The target is tubulin-specific chaperone A from Saccharomycetales: MAPSKLDIKVKALQRLLREKTYYAKELDKQQKHLDSMKAGEGDEYEIKKQSELVAESKRMIPELEKKIETHKMELRKILDEYKGDENTELARRLI

The starting binder is a nanobody, numbered sequentially along its chain: QVQLQESGGGLVQAGGSLRLSCAASGNPFRLRNMGWYRQAPGKEREFVAAIIGDDNTDYADSVKGRFTISRDNAKNTVYLQMNSLKPEDTAVYYCASAFGDYWGQGTQVTVSS

Predicted complex (target, then binder):
Amino acid sequence: MAPSKLDIKVKALQRLLREKTYYAKELDKQQKHLDSMKAGEGDEYEIKKQSELVAESKRMIPELEKKIETHKMELRKILDEYKGDENTELARRLI
Amino acid sequence: QVQLQESGGGLVQAGGSLRLSCAASGNPFRLRNMGWYRQAPGKEREFVAAIIGDDNTDYADSVKGRFTISRDNAKNTVYLQMNSLKPEDTAVYYCASAFGDYWGQGTQVTVSS
Repeated sequence: MAPSKLDIKVKALQRLLREKTYYAKELDKQQKHLDSMKAGEGDEYEIKKQSELVAESKRMIPELEKKIETHKMELRKILDEYKGDENTELARRLI
Repeated sequence: QVQLQESGGGLVQAGGSLRLSCAASGNPFRLRNMGWYRQAPGKEREFVAAIIGDDNTDYADSVKGRFTISRDNAKNTVYLQMNSLKPEDTAVYYCASAFGDYWGQGTQVTVSS
């Protein structure tokens, strides 16, 4: 049996939420690494490279949040039109 | 920024195996989460598998137990090992960043009975 449109969208949103958690933890690690390099006698070139990585990581978080909101909007539309027999409890909690 | 190139597709008999590769280059932060999607003729593109970081994996129910996603960070390559192939696995397979912002051109997999 092919997965429903509802199930597909729920699972896609759950993956995006896991990605957000991963990137948030990764950004924290990168920031702490940068702080450590600055507190020590870190090489200027390597500090600049790490700063650029942190800055890129910070820009990525709003991009991911925007995708999550788009998926929530799409899921809300599916739920508004939904007339099937599937349990919608999880989907309604995610929006 | 990110370039993705798939390889390893081909024709295989049902029950057979194929290993797809996705060579990736570009922004390493955007390459940490990768996935495989597929599109059969007349169907919408569907999720197959994803790897988040080094070992957090997710699979579509239709491929669980048969397909394995993995990565080799030294080669910047993500793999899809496909075992026990079925005719319904016939599709063009795409490698993508997990966000879906970057896609490869696709590689054809055809499974004959």

The site is a helical surface. One stretch of the target presents K11, R15, R18, E19, Y22, Y23, E26 and Q30, and another presents L53, E56, S57, M60, E63, L64 and K67. The binder's CDR1 spans both, CDR2 faces the target's R15 to Y22, and CDR3 lies against Y23 and the region from M60 to K67. All structures and changes in binding here are computed, not measured in the lab. Each trial is compared with the parent sequence, the best design up to that point.

The first trial makes three edits: N to L at position 33 in CDR1, and F to Y at 99 and D to L at 101 in CDR3. The bottom line is much poorer predicted binding, so the parent sequence stays. In the parent, N33 hydrogen-bonds to the target's Y23, F99 nestles among Y23, M60, L64 and K67, and D101 pairs with K67. Leucine can supply neither polar interaction, but the variant has no reliable placement on the target, and we cannot single out one edit.

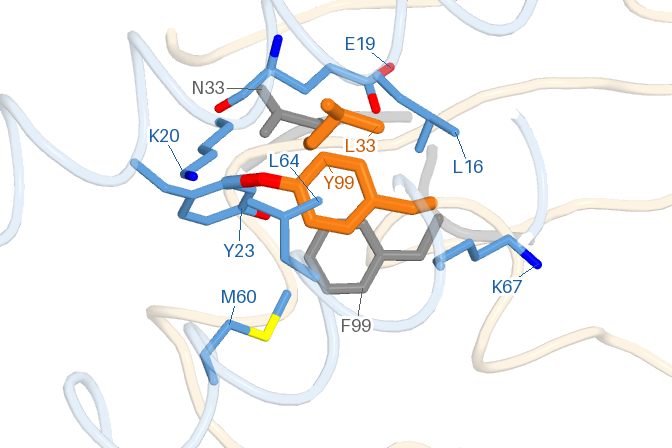
F to Y at 99 and N to L at 33 near the target's E19, Y23 and M60, with old side chains gray, new ones orange and target residues blue. In every panel, a dashed line is a polar contact in that particular model; some don't hold up in repeat predictions, and the text doesn't count them.

If you change G to R at position 100 in CDR3, predicted binding goes up. Glycine has no consistent contact, whereas arginine forms a salt bridge with the target's E19. Alongside it, the backbone of the binder's F99 gains a hydrogen bond to E19, and A98 settles against Y23. Securing the loop to this acid apparently outweighs some lost CDR2 packing against E19 and R15. R100 is carried forward.

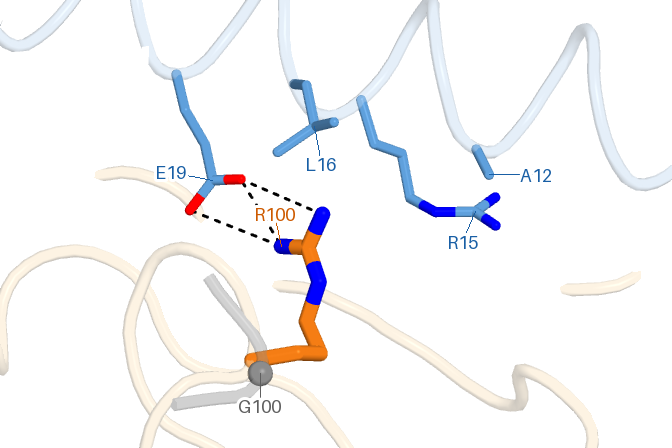
G to R at 100, with the target's R15, L16 and E19.

After G to I at position 53 in CDR2, the modelled interface is plausibly less stable. Glycine only grazes the target's Y22, and isoleucine lies against both Y22 and E26. However, the binder's R32 loses a hydrogen bond to Y22, and I52 comes away from R18. The branched side chain seems to make its contacts at its neighbours' expense, and glycine stays.

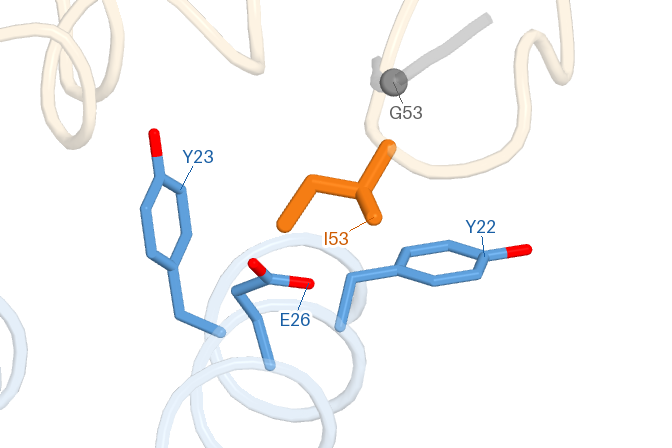
G to I at 53, with the target's Y22, Y23 and E26.

With F to Y at position 99, now on its own, the predicted interaction is undermined. Tyrosine keeps the target's M60, L64 and K67 and adds E63, but gives up Y23 and E19, including the backbone hydrogen bond. Phenylalanine bridges both stretches of the site, and I suspect the extra hydroxyl cannot be accommodated in that largely nonpolar slot without moving the ring. F99 is retained.

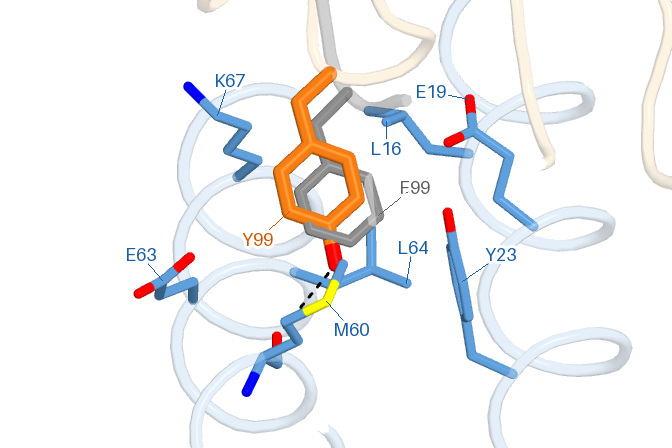
F to Y at 99, with the target's E19, Y23, M60, E63, L64 and K67.

Should N be changed to M at position 33, recognition of the target is expected to deteriorate. Asparagine sits against the target's E19 and Y23, while methionine keeps E19 and trades Y23 for Y22. A longer, greasier side chain may fit poorly beside the acid, though so small a change in contacts is thin evidence. The edit is dropped.

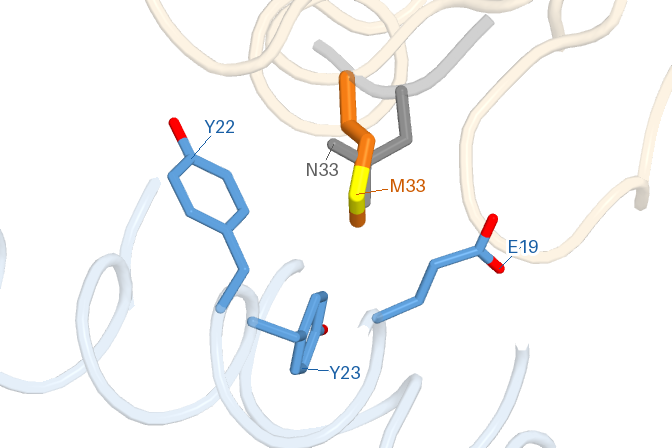
N to M at 33, with the target's E19, Y22 and Y23.

The next trial combines N to D at position 33 with F to I at 99. The upshot is far poorer predicted binding. D33 hydrogen-bonds to the target's Y23 but leaves E19, perhaps through charge repulsion. I99 keeps Y23, M60 and L64 but loses E19 and K67. The whole binder shifts, and despite a new salt bridge from its R32 to E26, the hydrogen bonds from N27 to E56 and from the F29 backbone to Y23 break. Either edit could be responsible, and neither is kept.

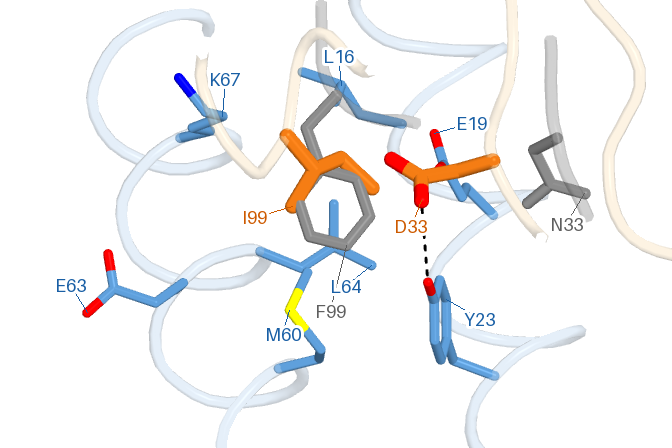
F to I at 99 and N to D at 33, with the target's E19, Y23, M60 and K67.

If you change R to M at position 32 in CDR1 and G to V at 53, predicted binding goes down sharply. Arginine lies along the target's Y22 and hydrogen-bonds to it, whereas methionine turns to Y23 and E26 without such a bond. Valine hardly reaches Y22. The binder's N56 picks up a hydrogen bond to Y22, but I52 again leaves R18, as it did with isoleucine at 53. Both edits may contribute, and the parent sequence stands.

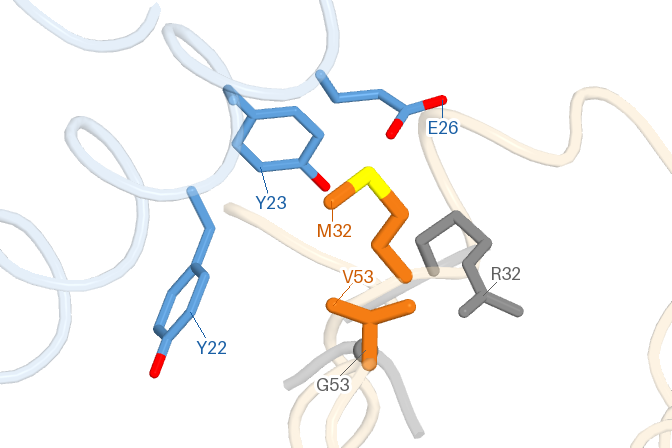
R to M at 32 and G to V at 53, with the target's Y22, Y23 and E26.

After I to F at position 52 and N to Y at 56 in CDR2, together with A to S at 98 in CDR3, the modelled interface is plausibly more stable. Isoleucine touches the target's R18 and Y22, while F52 spreads across R15, R18 and E19. Y56 also rests against R18, where asparagine had no lasting contact, and aromatic rings are good partners for arginine. S98 keeps alanine's contact with Y23 and adds a hydrogen bond. Meanwhile, the binder's D54 takes over the R18 salt bridge from D58, and R32 loses its bond to Y22. The credit belongs to the set, and all three edits go forward.

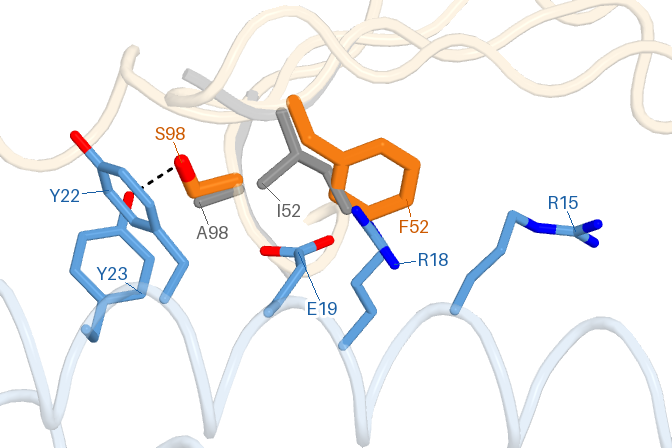
I to F at 52 and A to S at 98, with the target's R15, R18, E19 and Y23.

Changing S to G at position 98 undermines the predicted interaction. Without a side chain, the residue loses both its packing and its hydrogen bond with the target's Y23, and merely brushes E19. The binder's N33 regains Y23, but the salt bridge from R100 to E19 disappears. Serine probably helps hold CDR3 in shape as well as binding the tyrosine, and it stays.

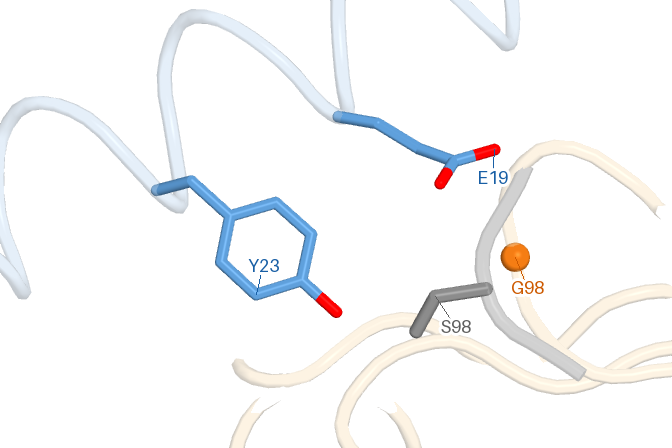
S to G at 98, with the target's E19 and Y23.

Should D be changed to F at position 54 in CDR2, recognition is expected to deteriorate. Aspartate forms a salt bridge with the target's R18, and phenylalanine finds no steady partner. The binder's Y56 gains a hydrogen bond to R18, which apparently does not replace the charge pair. The parent sequence keeps D54.

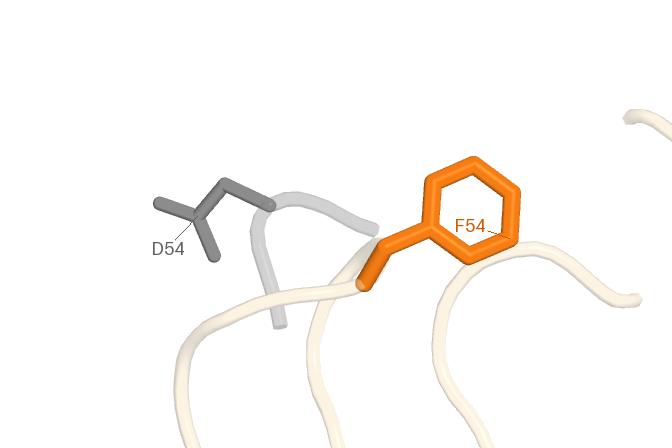
D to F at 54, with the old binder laid onto the new pose and no target residue close enough to draw.

For F to L at position 29 in CDR1, the bottom line is improved predicted binding. Phenylalanine contacts the target's Y23, E26, Q30, S57 and M60. Leucine keeps the backbone hydrogen bond to Y23 but tucks against L53, E56 and M60, and the binder's R32 recovers its hydrogen bond to Y22. The smaller aliphatic side chain seems a better fit for the patch around L53 and M60, and L29 is adopted.

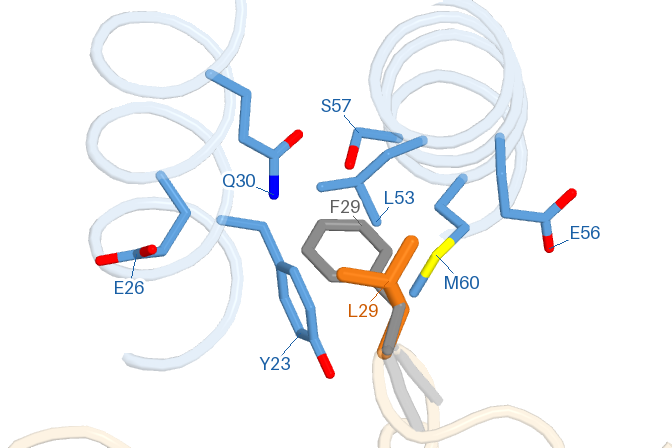
F to L at 29, with the target's Y23, E26, L53, E56 and M60.

If you change L to W at position 31 in CDR1, predicted binding falls steeply. Leucine only skims the target's Y23, and tryptophan makes no stable contact, so the effect looks indirect. The binder's L29 moves from E56 toward E26, R32 leaves Y23, and R100 loses its salt bridge with E19. The bulky ring may disturb how the loops sit together, and it is discarded.

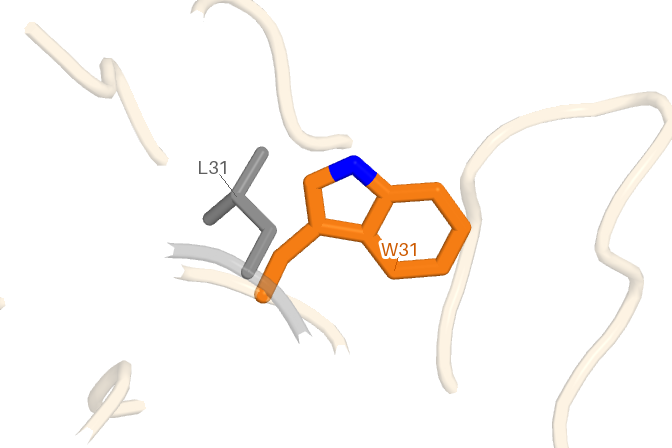
L to W at 31, with no target residue close enough to draw.

After Y to E at position 56, the modelled interface is plausibly about as stable as before. Tyrosine leans against the target's R18, and glutamate forms a salt bridge with the same residue. These look like comparable ways to engage an arginine. With no clear gain, Y56 remains.

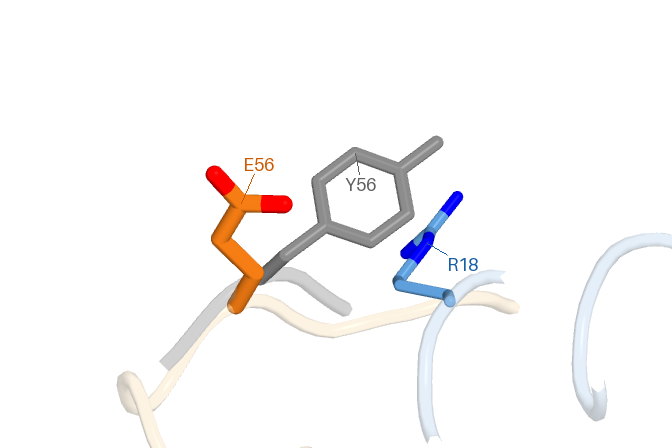
Y to E at 56, with the target's R18.

With N to S at position 33 and D to E at 58 in CDR2, the predicted interaction is reinforced. Serine touches the target's E19 just as asparagine does. Glutamate preserves aspartate's salt bridge with R15 and, being longer, also lies against that side chain. Elsewhere, the binder's R32 gains a salt bridge with E26, and F99 closes up to E19. A smaller residue at 33 and more reach at 58 could each help, but their effects are not separated. Both join the parent sequence.

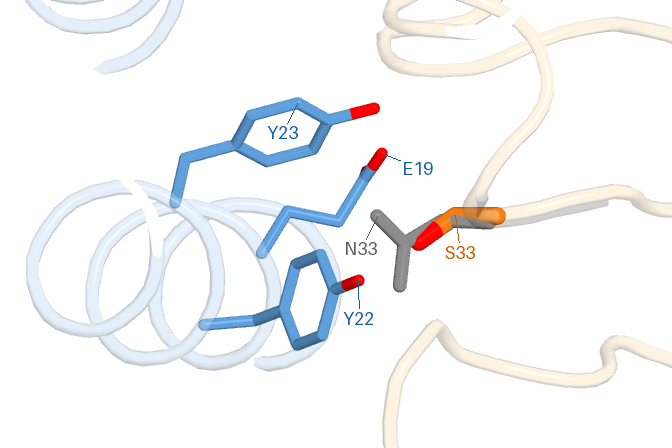
N to S at 33, with the target's E19, Y22 and Y23.

Should L go back to F at position 29 and E back to D at 58, recognition is expected to deteriorate greatly. Phenylalanine resumes its old contacts around the target's Y23, E26 and Q30, leaving L53 and E56. Aspartate lets go of R15 and pairs with R18, which the binder's D54 and Y56 already engage in the parent. This agrees with the earlier preference for leucine, though we cannot apportion the loss between the edits. Neither is kept.

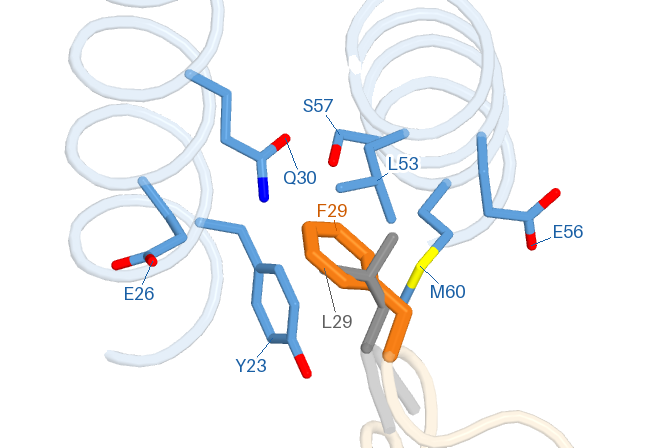
L to F at 29, with the target's Y23, E26, Q30, L53 and M60.

For N to V at position 27 in CDR1, the result is much poorer predicted binding. Asparagine hydrogen-bonds to the target's E56, while valine cannot and makes no lasting contact. The binder slides, forming new contacts through L31, D54 and S98, but its L29 loses L53, E56 and the backbone bond to Y23. I read N27 as an anchor that positions this end of the loop, and it stays.

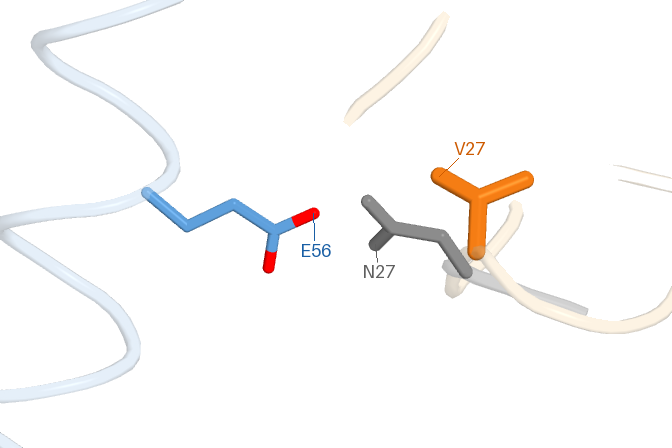
N to V at 27, with the target's E56.

If you change L to Q at position 29, predicted binding goes down. Glutamine retains the backbone bond to the target's Y23 and the contacts with L53 and E56. It adds a hydrogen bond to S57, and the binder's S33 gains one to E19, but the contact with M60 is lost. Nonpolar packing here seems to be worth more than the extra polar bonds, so leucine is retained.

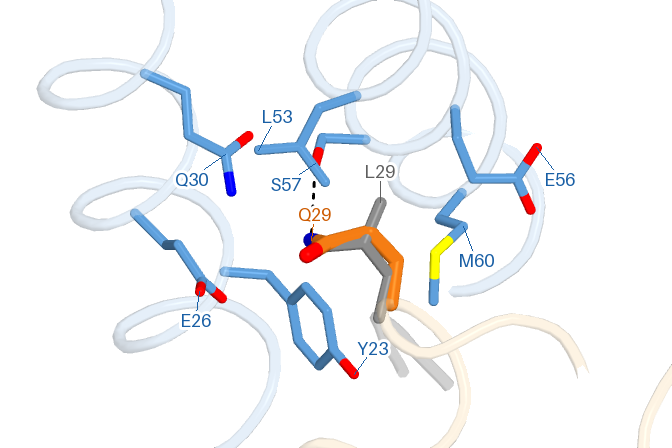
L to Q at 29, with the target's Y23, L53, E56, S57 and M60.

The best design overall carries L29, S33, F52, Y56, E58, S98 and R100. It has a confidently modelled interface and is predicted to bind far better than the starting nanobody: QVQLQESGGGLVQAGGSLRLSCAASGNPLRLRSMGWYRQAPGKEREFVAAIFGDDYTEYADSVKGRFTISRDNAKNTVYLQMNSLKPEDTAVYYCASSFRDYWGQGTQVTVSS

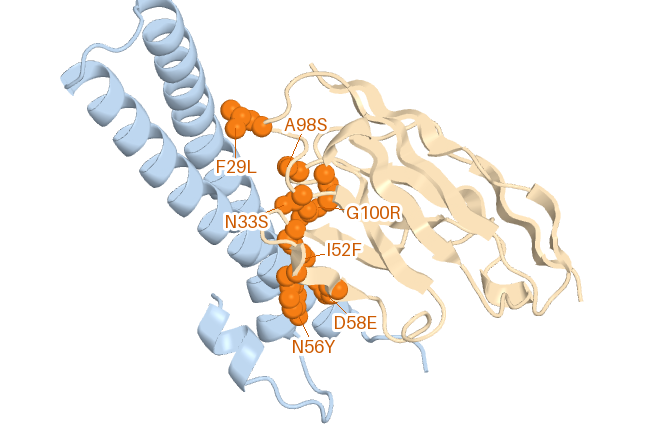
The final complex, with the target pale blue, the binder pale orange and side chains that differ from the start as orange spheres.

The predictions favor a binder that answers this target's charges and fits its nonpolar patches closely. In CDR1, that means asparagine at 27 to hydrogen-bond to the target's E56, and leucine at 29 against L53 and M60. The binder's R30 pairs with E56 and E63, though it is never varied, and R32 engages Y22 and E26. In CDR2, the target's R15 and R18 suit acids and aromatic rings: aspartate at 54, tyrosine or glutamate at 56, and F52 and E58, which, like S33, are supported only in combination with other edits. In CDR3, the favored arrangement is serine at 98 for the target's Y23, phenylalanine at 99 reaching from Y23 to M60 and L64, and arginine at 100 for E19, with D101 pairing with K67.

The same predictions argue against tryptophan at binder position 31, methionine at 33, branched side chains at 53, glycine at 98, tyrosine at 99, and phenylalanine or glutamine at 29. They also disfavor replacing the polar anchors at 27 and 54 with hydrophobic residues. Any new contact has to be weighed against what it displaces, especially around the target's R18, E19, Y23 and E56.